# Refining a minibinder against a cyclic nucleotide-binding protein

The starting design is a 64-residue minibinder with three helices. Its target is a cyclic nucleotide-binding domain-containing protein from a Myxococcales bacterium.

Target sequence: MSDEFDRVEALQTSPLFASSGSPRAKLLPMEVQYLADLANRRDLKAGDVLFSQGDPGDAMFVVVSGELEVILHQEDREETIATLTAPQFLGEMTLIDKQPRSATVRATTDCVLLALSYDNIYSFARAHRMGFTCLVINIAKTVSTRLRDMNAAVLEN

Starting binder: MKFLEKLKIMKAAILLKLKKDKKLIKKVQKKFDKYVEALEDGDFDEYDEEYTEEEQGVVMLGMY

A model of the two together, with the target as the first chain:
Amino acid sequence: MSDEFDRVEALQTSPLFASSGSPRAKLLPMEVQYLADLANRRDLKAGDVLFSQGDPGDAMFVVVSGELEVILHQEDREETIATLTAPQFLGEMTLIDKQPRSATVRATTDCVLLALSYDNIYSFARAHRMGFTCLVINIAKTVSTRLRDMNAAVLEN
Amino acid sequence: MKFLEKLKIMKAAILLKLKKDKKLIKKVQKKFDKYVEALEDGDFDEYDEEYTEEEQGVVMLGMY
Repeated sequence: MSDEFDRVEALQTSPLFASSGSPRAKLLPMEVQYLADLANRRDLKAGDVLFSQGDPGDAMFVVVSGELEVILHQEDREETIATLTAPQFLGEMTLIDKQPRSATVRATTDCVLLALSYDNIYSFARAHRMGFTCLVINIAKTVSTRLRDMNAAVLEN
Repeated sequence: MKFLEKLKIMKAAILLKLKKDKKLIKKVQKKFDKYVEALEDGDFDEYDEEYTEEEQGVVMLGMY
């Protein structure tokens, strides 16, 4: 995917930035631009590993295009516990709990992502406290959605 | 290295527990939904429910 895509639009379509109609979860245009300016494009080929379980982490990611799988390694087996596509985000767990990556993330297609380094997110929080509050709310809403999806999957089996 | 081993065990143990206790995920989902509603309403200080380590582990399954 070329650099032609609009970084602000790509971020704004993500649940990380998208308001579900709540003014408390809506970032101002200048706040989105701040993070878009600092984001780094990351390209993956199908089969590439974005990060492995146990790795230290220093960034979270927004999926611009493609599909990734989240894999839990246990003994000598792998279990895919989720799939992620645009415009979803990932890598927020280490931001929150400051622990090594809890799962492996691997591209199942060619992917384009925007990386938001934790250092830049911390700088954003200091410069744009209310914008950071919006990000926290949006992360919490996404966790709630993921738990509802897991609950539905557990009941299906 | 010890933390990595602990983390692996914790996630796998929680996934296995969800297979045996389907009410656990629903309980945690409902508790967490209330927390999210409080955040959206601006009531950051009013939410007072505690989470057990097991319930915290379930919330962490929603993060990657």

The binder's second helix lies along the target's helical surface from A140 to N151, and its first helix begins beside target Q74. Its last residue, Y64, nestles among target V70, A82, L84 and R146, with backbone hydrogen bonds to target G91, E92 and M93.

All structures and binding effects here are computed estimates, untested by experiment. Each mutant makes its replacements in the reference, meaning the best binder so far.

## 1. Positions 19 and 64

Is it true that K to E at position 19 and Y to F at position 64 would leave predicted binding unaffected?

Prediction: No, binding would drop, and the starting design remains the reference.

Binder K19 has no steady contact to lose. F64 keeps the ring and backbone of Y64, lacking only its hydroxyl. The mutant finds no reliable pose, so the cause is unclear.

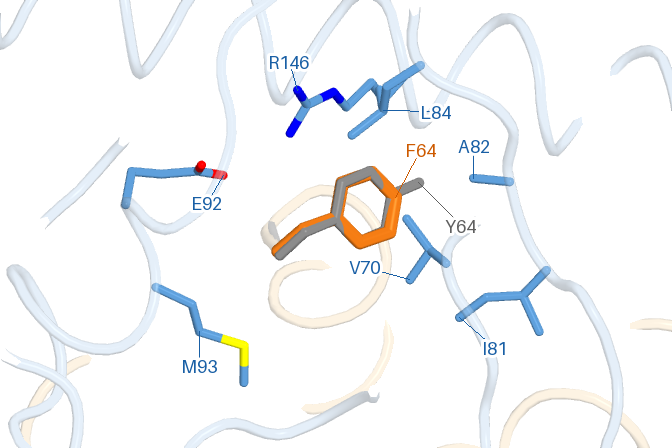
Y to F at position 64 near target V70, A82, L84 and R146, with the old side chain gray, the new one orange and target residues blue. Only one of the repeated predictions is pictured each time, with dashes for its possible hydrogen bonds; only those that persist from model to model count as bonds in the text.

## 2. Positions 7 and 32

Would L to A at position 7 and F to R at position 32 make the binder better in the model?

Prediction: Probably not; it looks worse, and both are discarded.

Binder L7 makes no lasting contact, but F32 covers target A140, V143, S144 and L147. A charge plausibly suits this largely nonpolar patch poorly, although no dependable pose emerges to show it.

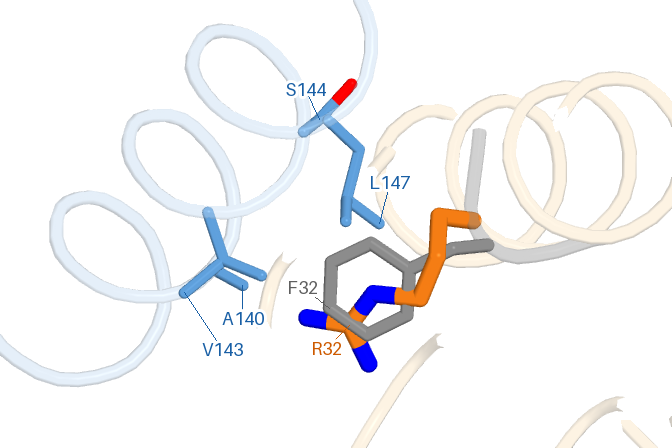
F to R at position 32, overlaid on the reference pose beside target A140, V143, S144 and L147.

## 3. Positions 8 and 40

Are K to R at position 8 and E to D at position 40 expected to enhance or reduce affinity?

Prediction: They are expected to reduce it, so the reference stands.

Both replacements conserve charge. Binder K8 has no steady partner, while E40 forms a salt bridge with target K141. The shorter aspartate may fail to reach, but the mutant's placement is too uncertain to tell.

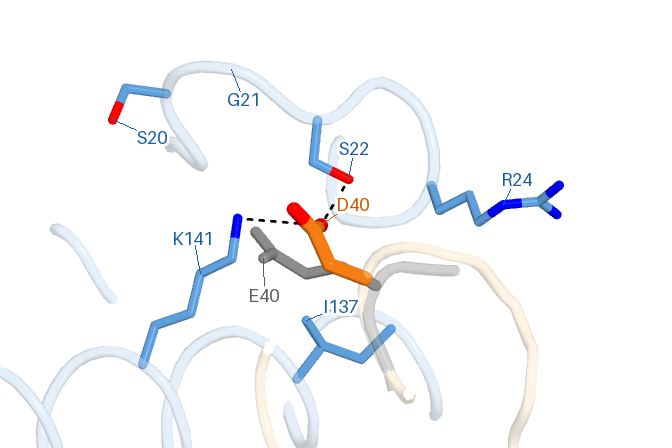
E to D at position 40 near target R24, I137 and K141.

## 4. Positions 11 and 64

With K to L at position 11 and Y to W at position 64, is modeled binding stronger or weaker?

Prediction: Weaker, and neither is kept.

Leucine cannot make the side-chain hydrogen bond that lysine can offer target S102, and tryptophan may crowd the pocket holding binder Y64. Without a credible pose, both explanations remain guesses.

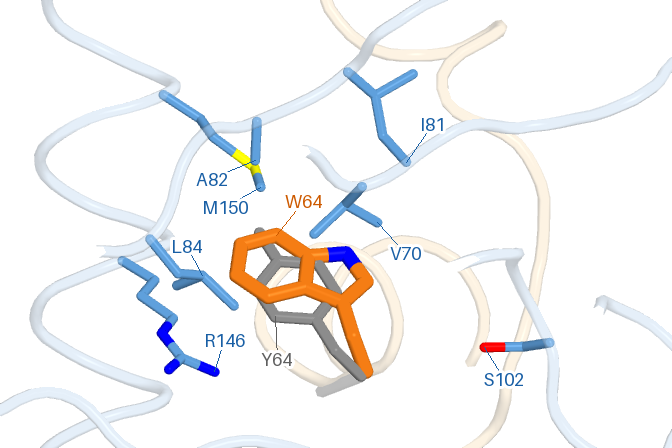
Y to W at position 64 among target V70, A82, L84 and R146.

## 5. Positions 60 and 64

How do M to G at position 60 and Y to W at position 64 rate in the model: better, worse or equivalent?

Prediction: A worse binder, leaving the reference unchanged.

Glycine removes the side chain resting on target M93 and may loosen the binder's third helix. Again the model cannot settle on a pose. Both W64 mutants fare poorly, which casts suspicion on the larger ring.

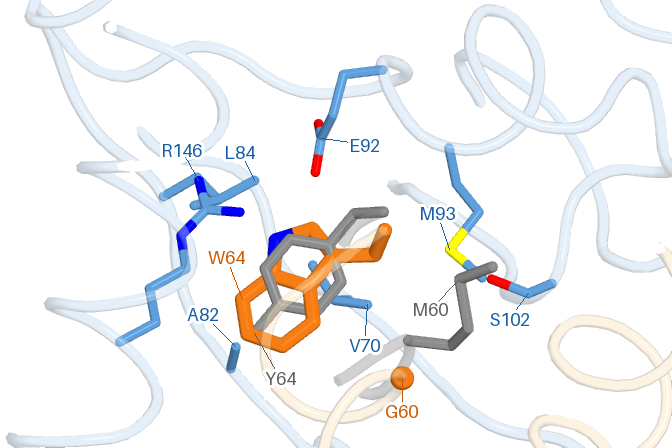
M to G at position 60 and Y to W at position 64 near target V70, L84, M93 and R146.

## 6. Positions 5 and 60

Is the mutant with E to K at position 5 and M to Q at position 60 predicted to bind worse than the reference?

Prediction: No, it is better and becomes the reference.

Binder position 5 has no steady contact either way, and Q60 rests on target M93 as methionine did. The gains appear in the binder's first helix, where L15 meets target E79 and K19 forms a salt bridge with it. The benefit may therefore be indirect.

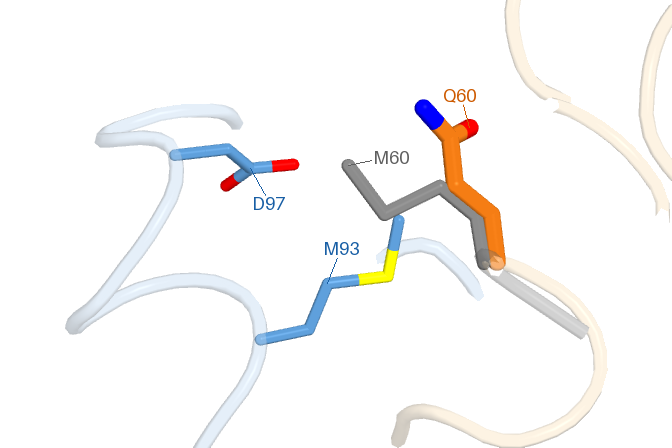
M to Q at position 60 beside target M93 and D97.

## 7. Positions 10 and 39

Is it true that M to Q at position 10 and L to M at position 39 would leave predicted binding unaffected?

Prediction: No, binding would rise, and both carry forward.

Binder position 10 remains without a steady partner. L39 only grazes target I137 and A140, whereas the longer, flexible M39 settles against target V136 and I137, plausibly a closer nonpolar fit. Binder M1, L4 and I9 also gain contacts, while K11 loses its hold.

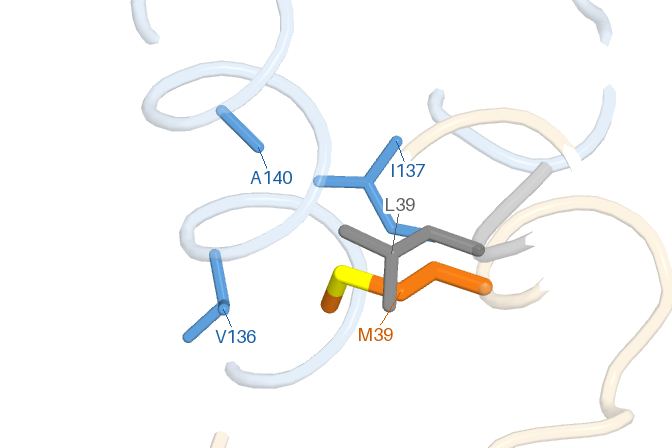
L to M at position 39 near target V136, I137 and A140.

## 8. Positions 39 and 44

Would M to F at position 39 and F to Y at position 44 make the binder better in the model?

Prediction: Probably not; it looks far worse, and both are discarded.

Binder F39 still touches target V136 and I137, and Y44 still touches target T133, so the local contacts do not explain the drop. Farther away, binder A13 and L16 lose target Q74 and L72, respectively.

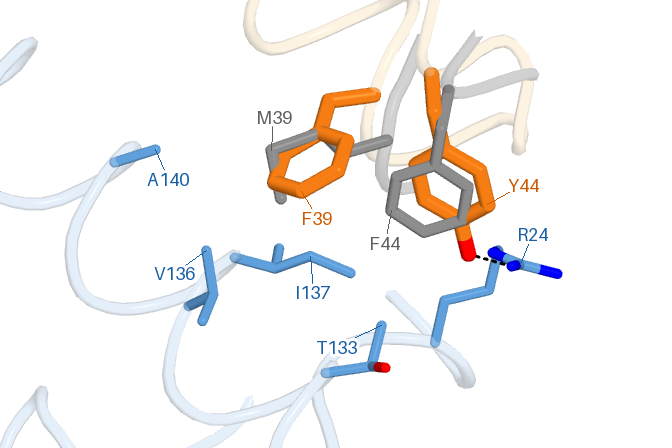
M to F at position 39 and F to Y at position 44 near target T133, V136 and I137.

## 9. Positions 7 and 12

Are L to I at position 7 and A to F at position 12 expected to enhance or reduce affinity?

Prediction: They are expected to enhance it, and this mutant becomes the reference.

Binder A12 only brushes the target strands, whereas F12 spreads across target L72, H73, Q74, R77, E78 and E79. A flat ring can lie against the carbon portions of even polar side chains. Binder I7, unlike L7, rests on target M93 and hydrogen-bonds through its backbone to target Q99. Either replacement could contribute.

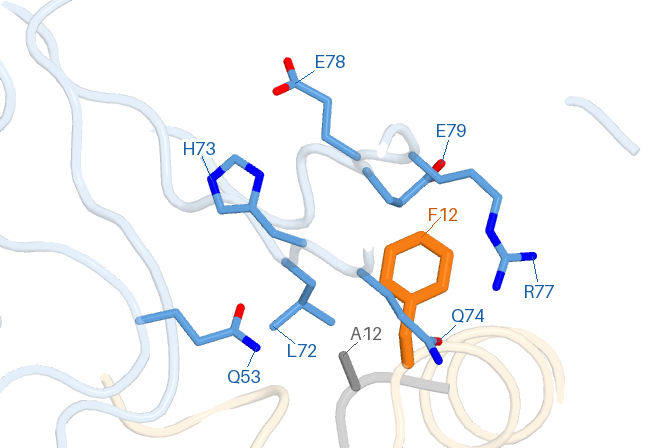
A to F at position 12 beside target L72 to Q74 and R77 to E79.

## 10. Positions 7 and 62

With I to H at position 7 and G to V at position 62, is modeled binding stronger or weaker?

Prediction: Weaker, so the reference stands.

Binder H7 gives up the contacts isoleucine makes with target M93 and Q99. V62 retains the backbone hydrogen bond to target R146 and adds packing there and on target L147 and M150, but the extra contact apparently does not compensate.

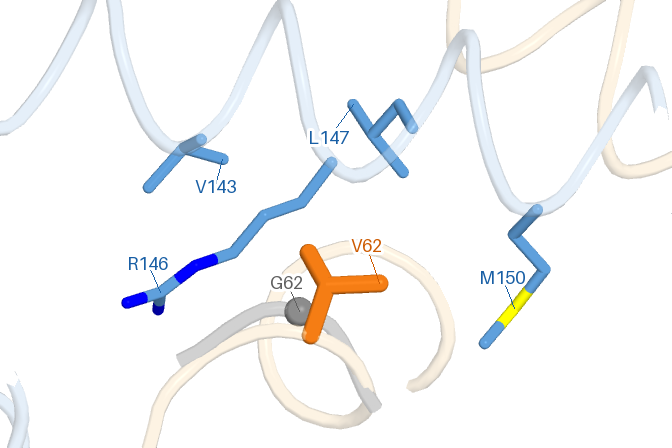
G to V at position 62 near target R146, L147 and M150.

## 11. Positions 6 and 25

How do K to H at position 6 and I to V at position 25 rate in the model: better, worse or equivalent?

Prediction: A worse binder, and neither is kept.

Binder position 6 loses only a glancing contact. I25 spans target L147, M150 and N151, but the shorter valine reaches only N151. Lost hydrophobic packing is a plausible cause.

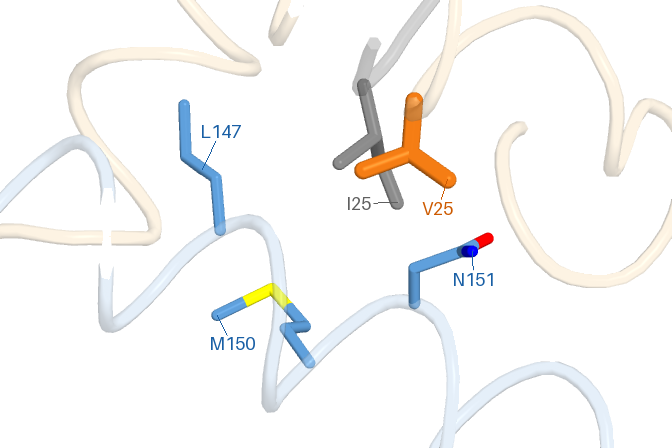
I to V at position 25 beside target L147, M150 and N151.

## 12. Positions 32 and 39

Is the mutant with F to I at position 32 and M to V at position 39 predicted to bind worse than the reference?

Prediction: Yes, worse, and it is set aside.

Binder I32 keeps target A140, V143 and S144 as neighbors, and V39 keeps target I137. The smaller, branched side chains may fill these spaces less well, though the unchanged partners offer no direct explanation.

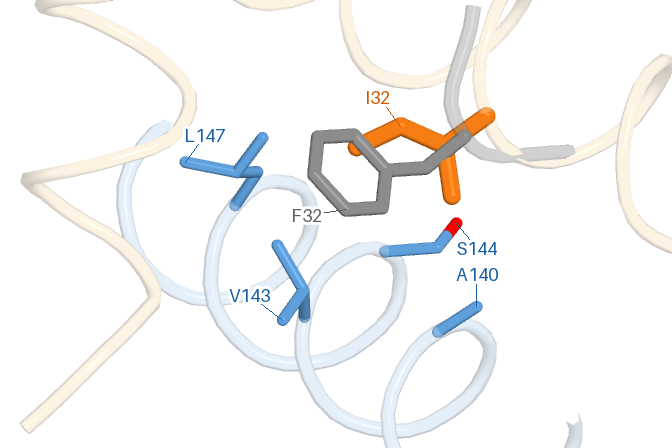
F to I at position 32 near target A140, V143 and S144.

## 13. Positions 16 and 60

Is it true that L to A at position 16 and Q to R at position 60 would leave predicted binding unaffected?

Prediction: No, binding would drop sharply, so the reference stands.

Binder A16 loses leucine's contact with target E79. R60 keeps target M93 but trades target S102 for a salt bridge with target D97. Binder L4 and I7 also lose packing, and the new charge pair apparently cannot offset these losses.

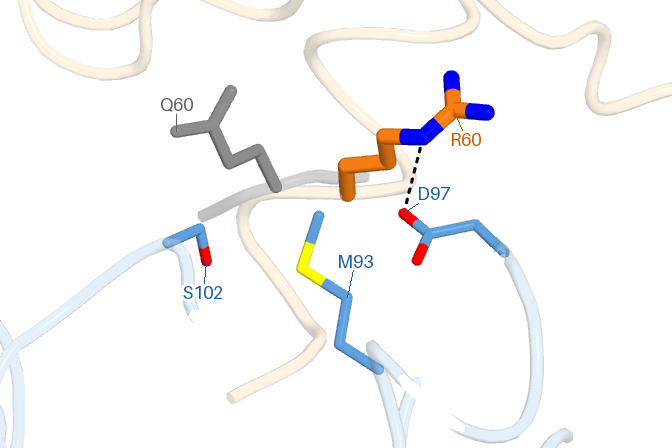
Q to R at position 60 near target M93, D97 and S102.

## 14. Positions 29 and 61

Would Q to V at position 29 and L to W at position 61 make the binder better in the model?

Prediction: Probably not; it looks worse, and both are discarded.

Binder V29 still touches target L147 and R148 but cannot make glutamine's hydrogen bond to target S144. W61 reaches target I81 as well as M150, while binder F12 loses some strand contacts, perhaps displaced by the added bulk.

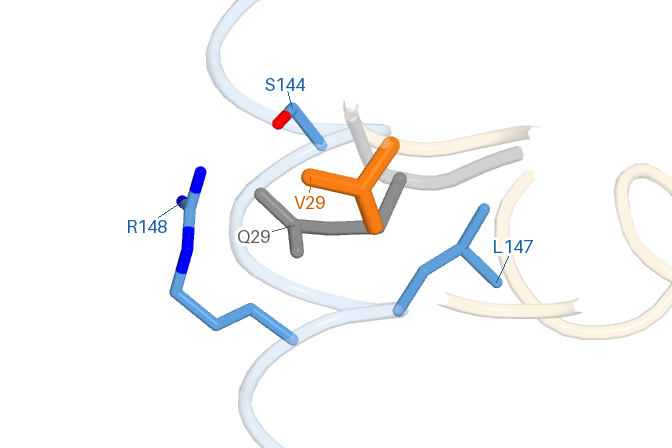
Q to V at position 29 beside target S144, L147 and R148.

## 15. Positions 12 and 62

Are F to A at position 12 and G to S at position 62 expected to enhance or reduce affinity?

Prediction: They are expected to reduce it, and neither is kept.

Binder A12 once more only skims the target strands. S62 keeps the backbone bond to target R146 and adds contact with target V143 and L147. The result supports a role for the F12 ring without isolating it.

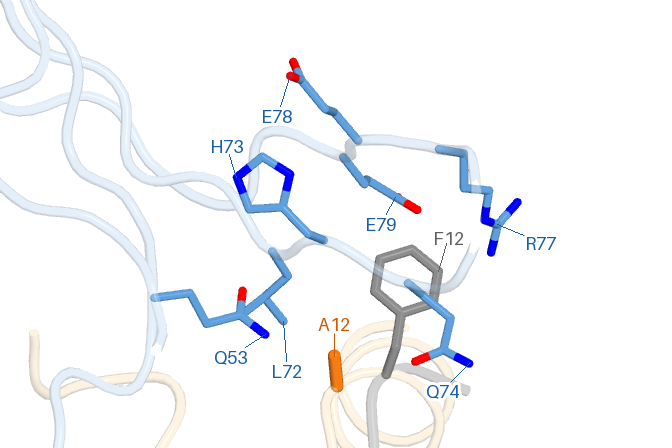
F to A at position 12 beside target L72 to Q74 and R77 to E79.

## 16. Positions 22 and 29

With K to E at position 22 and Q to E at position 29, is modeled binding stronger or weaker?

Prediction: Much weaker, leaving the reference unchanged.

Binder K22 hydrogen-bonds with target N151, whereas E22 merely touches target L155. E29 gains a salt bridge to target R148 but loses target S144 and L147. The pose shifts, suggesting that the original polar contacts help align the binder's second helix.

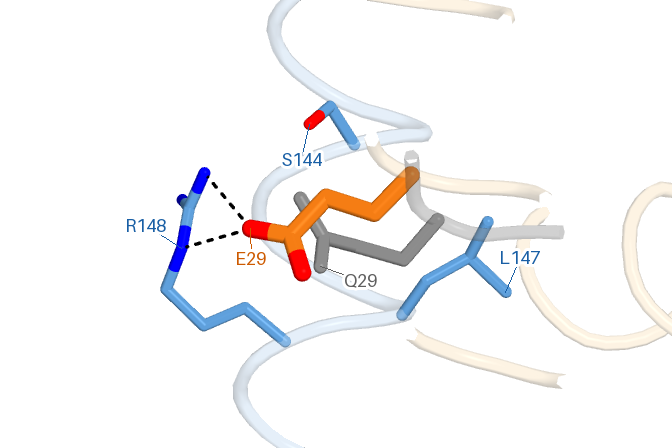
Q to E at position 29 near target S144, L147 and R148.

## 17. Positions 35 and 64

How do Y to D at position 35 and Y to L at position 64 rate in the model: better, worse or equivalent?

Prediction: A far worse binder, which is set aside.

Binder Y35 covers the nonpolar target residues V136 and A140, which the short, charged aspartate abandons. L64 preserves the backbone bonds but loses target I81 and A82. Both losses of aromatic packing may matter.

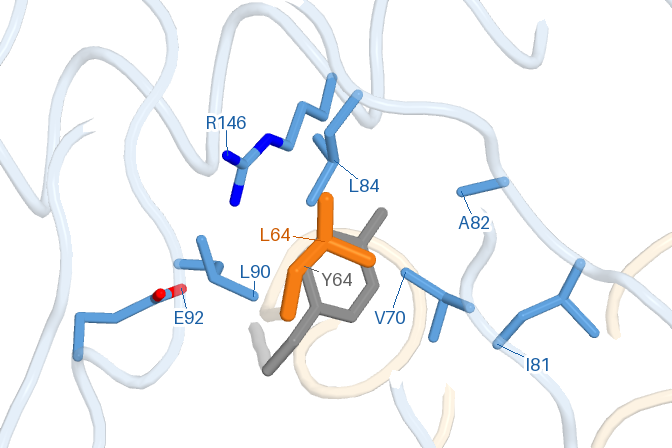
Y to L at position 64 among target V70, I81, A82, L84 and R146.

## 18. Positions 12 and 61

Is the mutant with F to W at position 12 and L to N at position 61 predicted to bind worse than the reference?

Prediction: Yes, far worse, so the reference stands.

Tryptophan may be too large for the strand site of binder F12, and polar asparagine may suit target M150 less well than leucine. No trustworthy pose emerges to separate these possibilities.

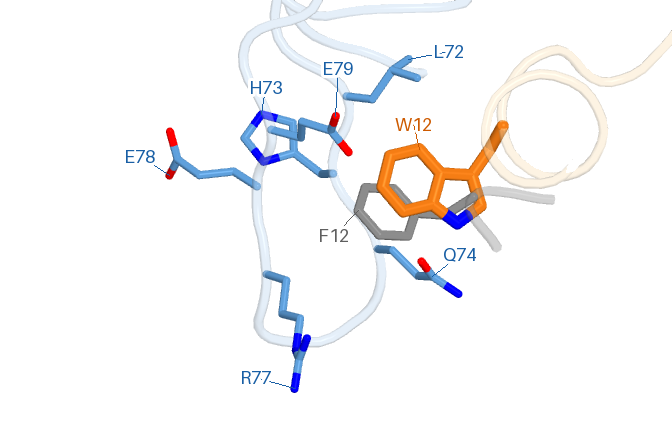
F to W at position 12 near target L72, Q74 and E79.

## 19. Positions 1 and 16

Is it true that M to Q at position 1 and L to Y at position 16 would leave predicted binding unaffected?

Prediction: No, binding would drop sharply, and neither is kept.

Binder M1 lies against target V136, I139 and A140, a nonpolar patch that glutamine does not hold. Y16 loses target E79 and only grazes target R77. Either loss could contribute.

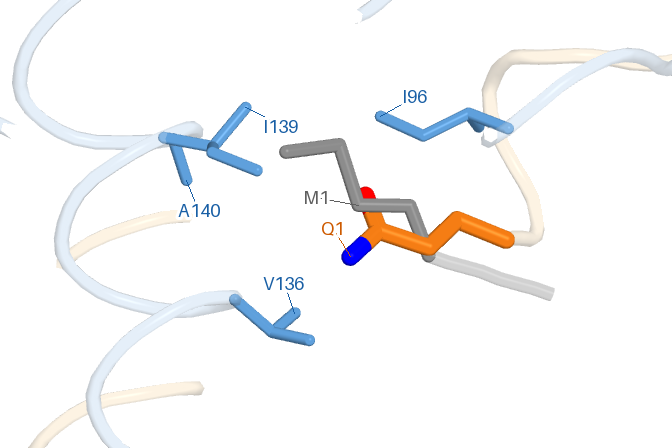
M to Q at position 1 near target V136, I139 and A140.

## What the target wants from a binder

The best design is mutant 9, which also carries the replacements of mutants 6 and 7. It is predicted to bind far better than the starting design, with a confidently modeled interface.

Final binder: MKFLKKIKIQKFAILLKLKKDKKLIKKVQKKFDKYVEAMEDGDFDEYDEEYTEEEQGVVQLGMY

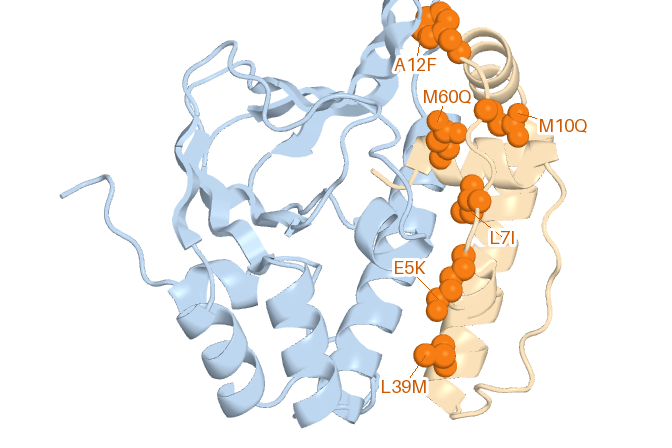
The final complex, with the target pale blue, the binder pale orange and side chains that differ from the start as orange spheres.

Because every mutant pairs replacements, individual preferences are inferences. Along the target's helical face, the predictions favor hydrophobic cover from binder M1, I25, F32, Y35, M39 and L61. Polar anchors accompany it: binder K22 with target N151, Q29 with target S144, D33 with target R148, and E40 with target K141.

At the target's strands, they favor phenylalanine at binder position 12, with L16 and K19 meeting target E79. Around target M93, they favor binder I7 and the neutral Q60. At the binder's end, they favor G62 and a tyrosine at position 64, its ring in the pocket and its backbone bonded to target G91 and E92.

The predictions argue against charges on nonpolar patches, shortened packing side chains, and tryptophan at binder positions 12, 61 or 64. They also give no reason to trade established packing and hydrogen bonds for a new salt bridge.